Side-chain substitutions in a nanobody against a DUF2170 family protein

A lysine on one of the target's helices marked this site, offering a binder a positive charge, a long hydrocarbon stem and an accessible backbone. Beside it lay a hydrophobic patch bordered by acidic residues. The target was a DUF2170 family protein from Alphaproteobacteria, and the binder was a nanobody. All structures and binding effects here were computed, and would need experiments to confirm them.

Target sequence: MSARQIPWTLHELKEALERSASFAENEVHCALSETQPDVLEVQLRSAGEITLFLTVGETQILTTTVLWPRDLQDDPAAFEAMMLRNHKKLLPLCALSIDEVDGKEYYELFGAMSVRSTLNSVETELRTIANSALELAADVGPRAGVV

Starting nanobody: EVQLVESGGGLVQAGGSLRLFCAASGFTSNIYVIAWLRQAPGKRREWVADISSTGSIDYADSVKDRFTISRDNAKNTVSLQMNSLKPEDTAIYFCARGSAFKYAMYDKSVEGLDYWGQGTQVTVSS

Predicted structure:
Amino acid sequence: MSARQIPWTLHELKEALERSASFAENEVHCALSETQPDVLEVQLRSAGEITLFLTVGETQILTTTVLWPRDLQDDPAAFEAMMLRNHKKLLPLCALSIDEVDGKEYYELFGAMSVRSTLNSVETELRTIANSALELAADVGPRAGVV
Amino acid sequence: EVQLVESGGGLVQAGGSLRLFCAASGFTSNIYVIAWLRQAPGKRREWVADISSTGSIDYADSVKDRFTISRDNAKNTVSLQMNSLKPEDTAIYFCARGSAFKYAMYDKSVEGLDYWGQGTQVTVSS
């Protein structure tokens, strides 16, 4: 499939993801955010309760997902330094960041790709970030090792 | 059922080469590390090399430039090419696998490696 030559719009991307043959029936659910009109919310059934947030800017598609509150992390500075030093080894197609939601800091995963990316590349990004969020939360999140 | 199986060990003269293989099966995690470690008689187990699922590679100083780790995703194997072998390379070589996150958190200690092969003997004669 050829690389896409024109930029995605958010509405085009929503329609393309909803029609994609690469997702099993009912795997993907997309909804435009009612509170942030330029945000697309995407959920993958295989990724449980994870919500992916997509925005489309002039040059990039930004995908994010919220992990857990920073204040639940033991020794946040040490964790952040470890992740920053190791992003390239640990996180395919994404990185860790801190964002503020309603006055509270959260860890999040984010990935950025060209606004001209193929649909297949966007789908790969979505699956990769969702899987990475699940594995990160299981392995090192505040509930890691809890029975 | 998860499994790691090493092969390729044996006896070789100093200066020679061997290639070890680690075959993985049954694993479902996508963010992992595969490490080679070795244990010489009477010595502590030591790290040799590792490769992450993202393709990032590290080597111990003692084997750098002589050993090459590589991954074949189609065959789900990791190999260790060992060139210019020395008698001090004589050891049982183990492959091990764990969460890449835990391995980084534990600074490459064995506590981050949940699964281990049986080991394969490499003997380098002078």

Numbering runs sequentially along each chain, not by an antibody scheme, and every substitution was in the binder. At the start, CDR1 lay against target E135, CDR2 gathered around the lysine, target K89, and CDR3 reached target D139 and the hydrophobic patch, including M82, M83, L90, L91, L136 and V140. Each round was built on and compared with the baseline, the best design up to that point.

Round 1. The predicted effect on binding of S to Y at position 56, with K to R at position 102, was positive. In CDR2, serine had touched target K89, whereas tyrosine also reached K88; aromatic rings often lie well along lysine stems. In CDR3, arginine rested against target D139 as lysine had. Binder A104 gained contact with target M82, while binder D58 lost its salt bridge to K89. Neither substitution could be credited alone, and both entered the baseline.

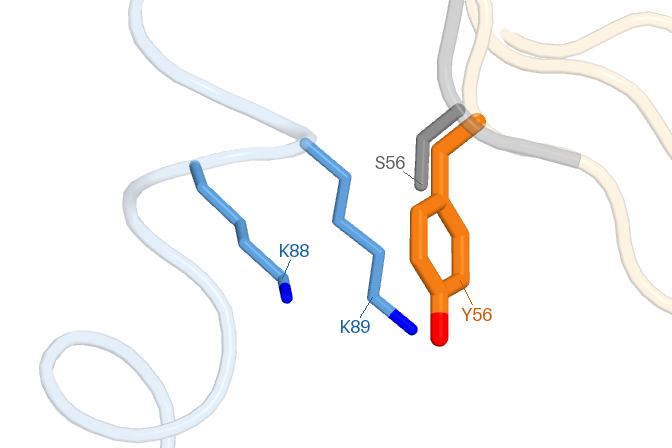
S to Y at position 56 beside target K88 and K89, with the old side chain gray, the new one orange and target residues blue. Only one of the repeated predictions is pictured each time, with dashes for its possible hydrogen bonds; the description keeps to bonds found in a majority of the models.

Round 2. The expected effect of N to G at position 30 was weaker binding. The backbone of this CDR1 residue had hydrogen-bonded to target E135, which glycine only grazed. Glycine's flexibility may have loosened the loop, so even a backbone contact could depend on having a side chain. The baseline kept asparagine.

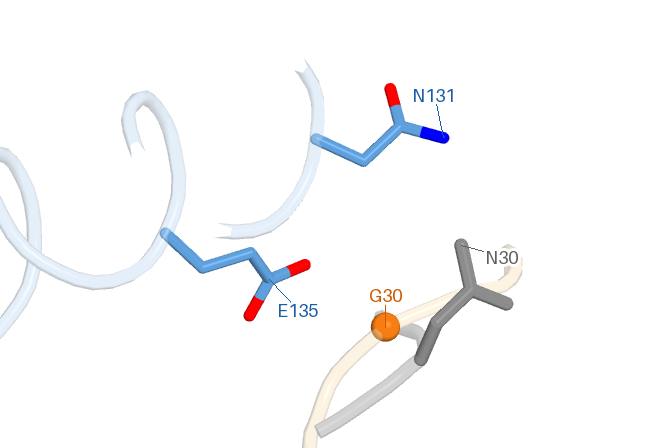
N to G at position 30, near target N131 and E135.

Round 3. With I to R at position 31 and A to V at position 100 swapped in, the nanobody ended up a weaker predicted binder. Arginine added a salt bridge to target E135 and a hydrogen bond to S132, and valine settled against target L90. However, binder positions 30 and 31 lost their backbone hydrogen bonds to E135, and CDR2 loosened its hold on target K89. Those losses perhaps outweighed the gains, and the pair was dropped.

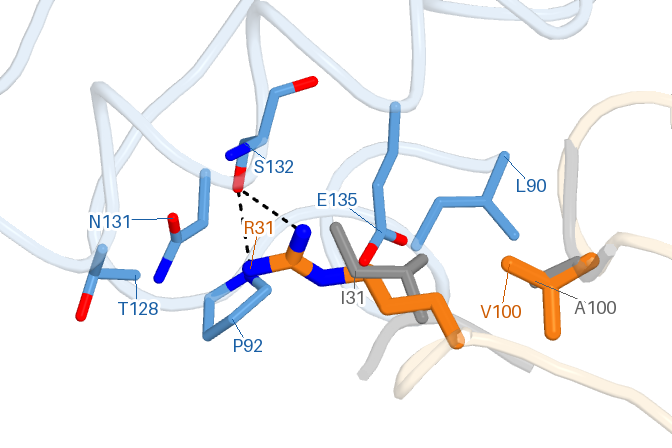
I to R at position 31 and A to V at position 100, with target L90, P92, S132 and E135.

Round 4. The computed effect of N to D at position 30 was neutral. Unlike glycine, aspartate preserved the backbone hydrogen bond to target E135, though it brought negative charges close together. A new salt bridge between binder R102 and target D139 may have offset the repulsion. The baseline stood.

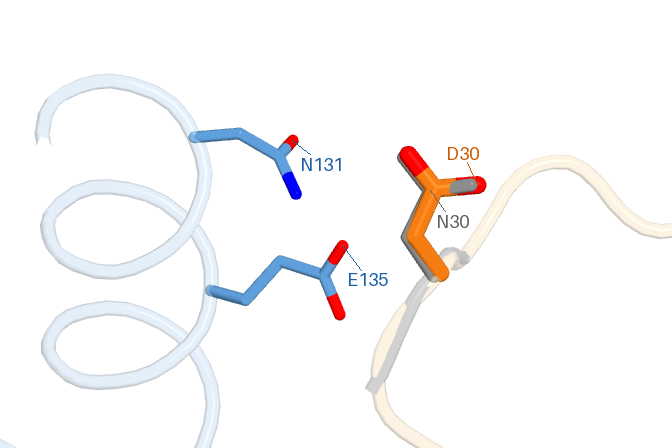
N to D at position 30, near target N131 and E135.

Round 5. The expected result of S to D at position 52 and T to A at position 54 was binding neither stronger nor weaker. Both original hydroxyls had hydrogen-bonded to the backbone of target K89. Aspartate formed a salt bridge with that lysine instead, while alanine still touched it but no longer reached target P92. The trade appeared roughly even, and neither substitution was kept.

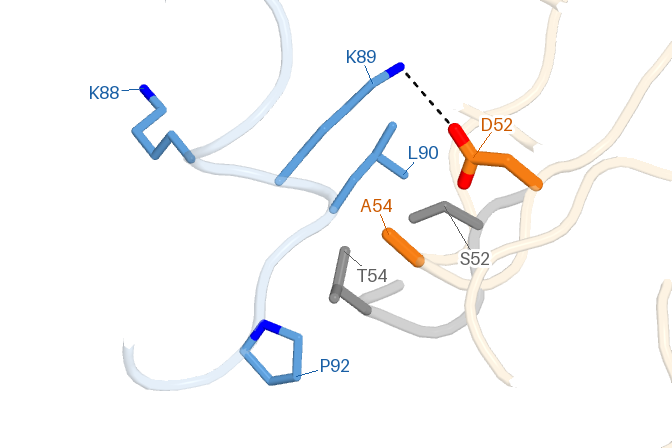
S to D at position 52 and T to A at position 54, with target K88, K89, L90 and P92.

Round 6. Swapping in S to L at position 29 and F to M at position 101 gave a far weaker predicted binder. Serine had only brushed target E135, but phenylalanine had filled the hydrophobic patch among target M83, L90, L91, L136 and V140. The variant could not be placed reliably on the target, so its contacts offered no explanation. Both substitutions were discarded.

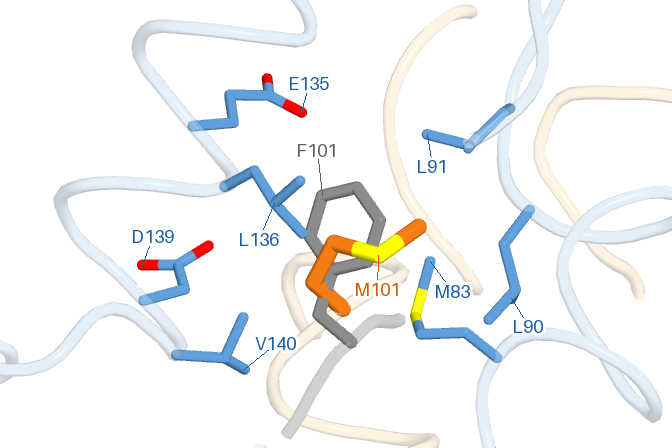
F to M at position 101, with target M83, L90, L91, L136 and V140.

Round 7. The predicted effect of F to Q at position 101 was strongly negative. Again no dependable binding arrangement emerged, but this time a single substitution was responsible. A polar amide was probably a poor replacement for a ring among leucines, methionine and valine, whose side chains offer little to repay its lost hydrogen bonds with water. Phenylalanine stayed.

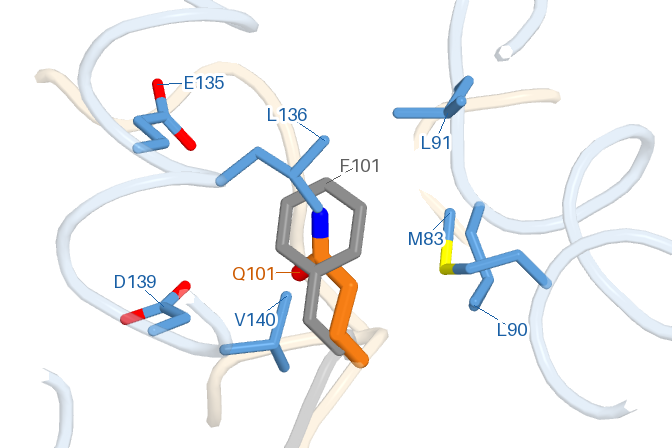
F to Q at position 101, with target M83, L90, L91, L136 and V140.

Round 8. The modelled effect of N to K at position 30 and F to V at position 101 was that binding stayed about the same. Lysine kept the backbone hydrogen bond to target E135. Valine covered less than the ring had, but still met target L90, L136 and V140. Either a small hydrophobic group sufficed or a positive charge near E135 compensated for it. Neither was carried forward.

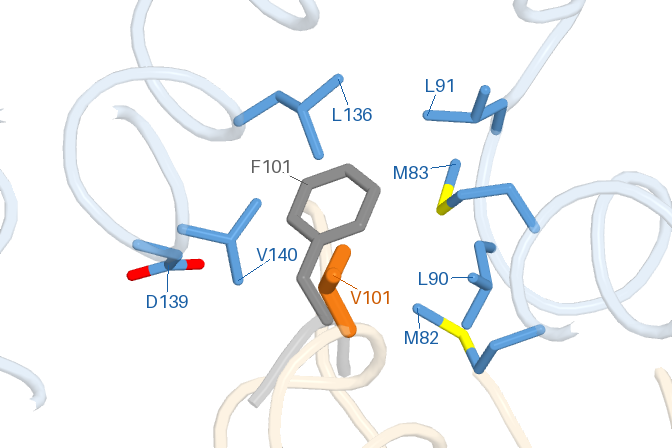
F to V at position 101, with target L90, L91, L136 and V140.

Round 9. With A to M at position 100 and F to I at position 101, the nanobody was predicted to bind much like the baseline. Isoleucine held target L136, D139 and V140 but withdrew from the L90 side of the patch. Methionine lay against target K89 and L90, where alanine had hardly reached, and may have filled the vacated space. The baseline was unchanged.

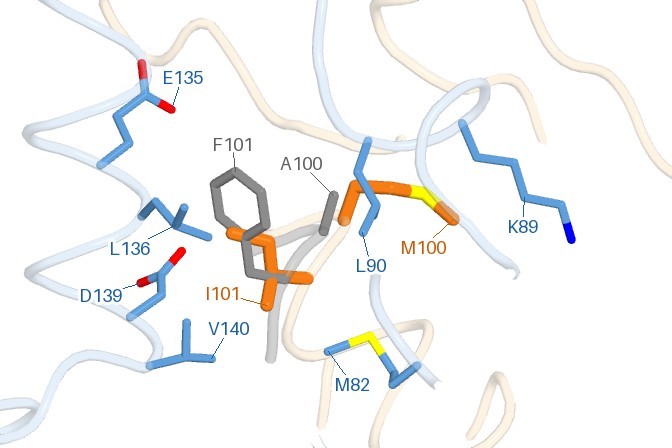
A to M at position 100 and F to I at position 101, with target K89, L90, L136 and V140.

Round 10. The computed effect of S to Y at position 52 was strongly positive. Serine's hydrogen bond to the backbone of target K89 gave way to tyrosine lying against both K89 and L90. Covering a lysine stem and its neighbouring leucine was apparently worth more than the small polar contact, even though binder A104 left target M82. Y52 joined the baseline.

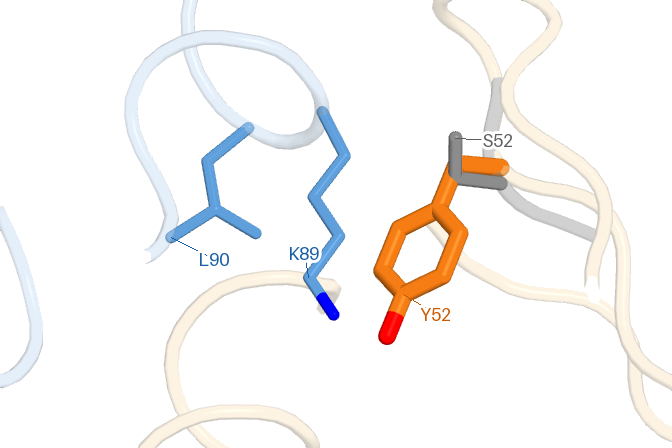
S to Y at position 52, beside target K89 and L90.

Round 11. The expected effect of S to Y at position 29 was much weaker binding. Like serine, tyrosine only skimmed target E135, while binder N30 lost a hydrogen bond to target N131. The ring may have disturbed CDR1 without finding a partner, although these small changes did not explain so large a drop. It was not retained.

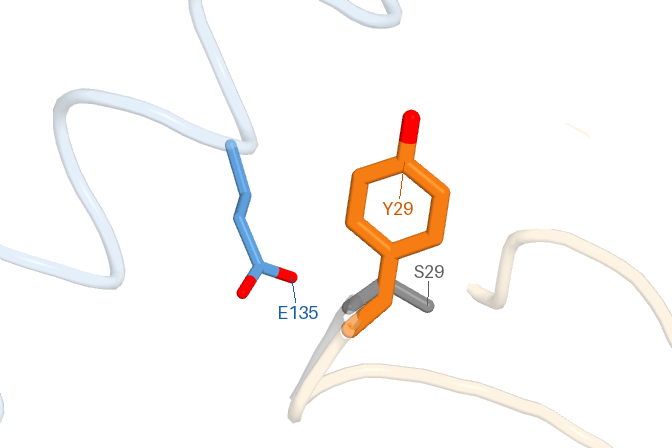
S to Y at position 29, beside target E135.

Round 12. Swapping in S to R at position 29 and I to N at position 31 produced a stronger predicted binder. Arginine lay along target E135 and formed salt bridges with both E135 and D139, a plausible match of length and charge to this acidic edge. Asparagine kept the backbone hydrogen bond to E135 but gave up isoleucine's packing there and on target S132. Binder F101 also lost touch with target V140. Both substitutions entered the baseline, their separate contributions unresolved.

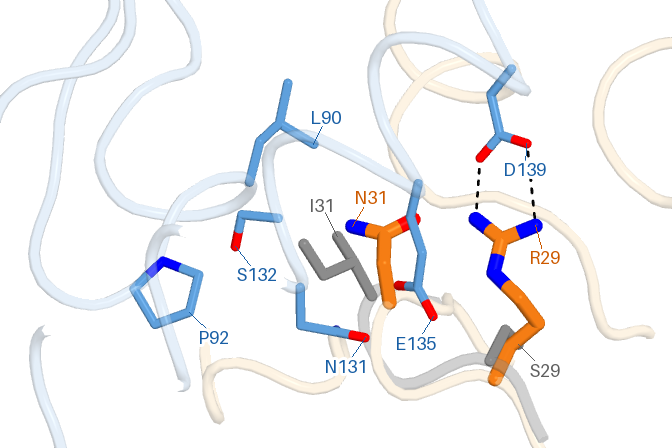
S to R at position 29 and I to N at position 31, with target S132, E135 and D139.

Round 13. The predicted effect of N to R at position 31, with T to W at position 54, was strongly negative. Arginine added packing and hydrogen-bonded to target N131, S132 and the T128 backbone. Tryptophan touched target P92 but lost threonine's packing and hydrogen bond with K89. As in round 3, a richer set of arginine contacts came with a looser hold on K89, though either substitution could have been at fault. Both were rejected.

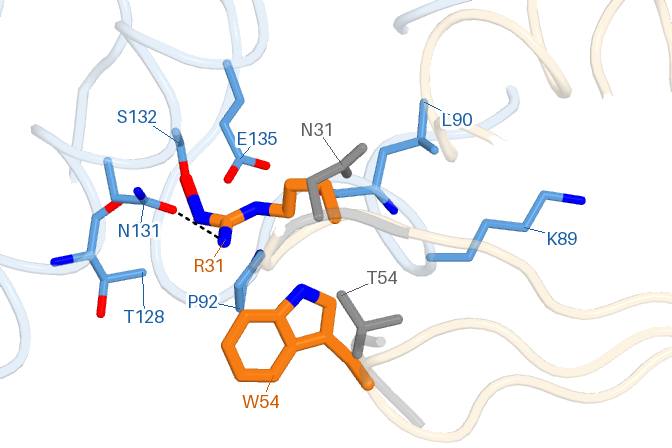
N to R at position 31 and T to W at position 54, with target K89, P92, T128, N131 and S132.

Round 14. The modelled effect of F to L at position 101 was that binding became far weaker. Leucine retained target L90, L136 and D139 and picked up M83, but lost L91 and E135. New hydrogen bonds from CDR1 did not make up the difference. Hydrophobicity alone seemed insufficient, with shape probably mattering too, and the baseline kept its ring.

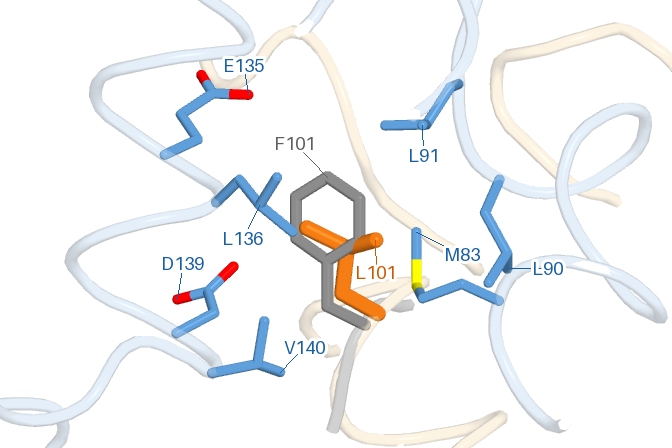
F to L at position 101, with target M83, L90, L91, E135 and L136.

Round 15. With N to F at position 31 and Y to S at position 56, the nanobody ended up a weaker predicted binder. Phenylalanine spread over target P92, N131, S132 and E135, and serine still touched target K89. However, binder R29 lost its salt bridge to E135 and binder T54 left P92. The new ring may have displaced its neighbours, or serine may have covered K89 less well than tyrosine. Neither was adopted.

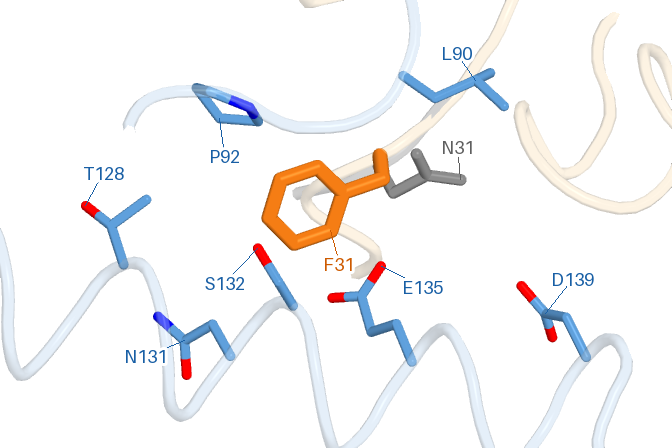
N to F at position 31, with target P92, N131, S132 and E135.

Round 16. The computed effect of F to Q at position 101 and M to I at position 105 was strongly negative. Of the ring's partners, glutamine kept only target L136. Isoleucine met target M82 and V140 but fell short of F79, which the longer methionine had reached. Round 7 suggested that glutamine alone could account for the decline. The baseline remained in place.

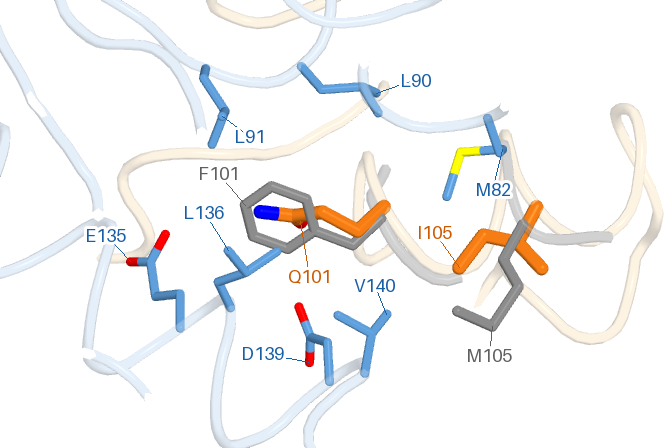
F to Q at position 101 and M to I at position 105, with target M82, L90, L136 and V140.

Round 17. The expected effect of S to T at position 99 and F to M at position 101 was weaker binding. Threonine preserved serine's hydrogen bond and packing with target D139. Methionine gained target M83 and V140 but lost L91 and E135, while binder M105 slipped off target F79. A flexible chain may have fitted less well than a flat ring, although a cost from threonine could not be excluded. Neither was kept.

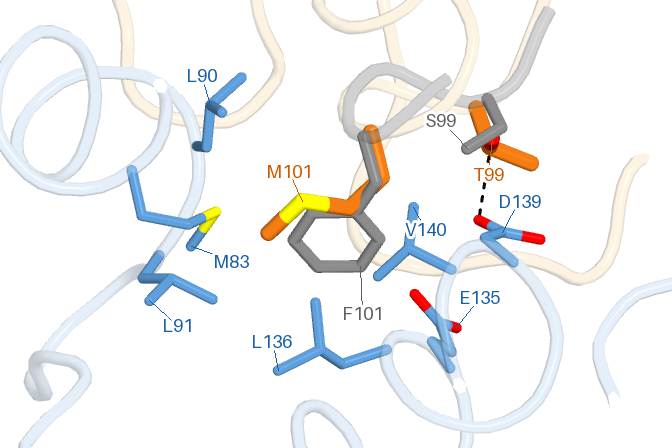
S to T at position 99 and F to M at position 101, with target M83, L90, L136, D139 and V140.

The best design overall was the baseline from round 12, predicted to bind far better than the start and modelled with a confident interface. It carried S to R at position 29, I to N at position 31, S to Y at positions 52 and 56, and K to R at position 102.

Final nanobody: EVQLVESGGGLVQAGGSLRLFCAASGFTRNNYVIAWLRQAPGKRREWVADIYSTGYIDYADSVKDRFTISRDNAKNTVSLQMNSLKPEDTAIYFCARGSAFRYAMYDKSVEGLDYWGQGTQVTVSS

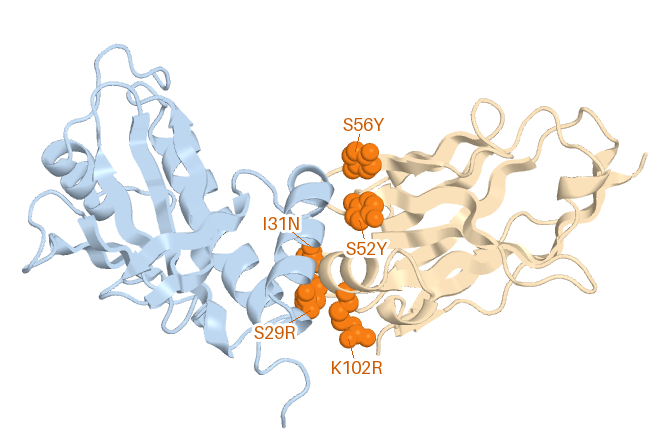
The whole final complex, with the target pale blue, the binder pale orange and the side chains that differ from the start as orange spheres.

At the hydrophobic patch, the predictions favored phenylalanine at binder position 101, against target L90, L91 and L136, with binder M105 extending to F79, M82 and V140. Valine and isoleucine at 101 broke even, but each had an accompanying substitution. Around target K89, the clearest preference was for tyrosine at position 52, accompanied in the best design by Y56 and a hydrogen-bonding T54.

Along the acidic edge, the predictions favored arginine at position 29, bridging target E135 and D139, together with asparagine at 31. Position 30 accepted several side chains that preserved its backbone hydrogen bond to E135, while binder S99 and R102 lay against D139. The predictions argued against glutamine or leucine at 101, glycine at 30 and tyrosine at 29. Less certainly, because they appeared only in pairs, they also disfavored methionine at 101, tryptophan at 54 and bulky residues at 31, where extra contacts came alongside the loss of existing ones.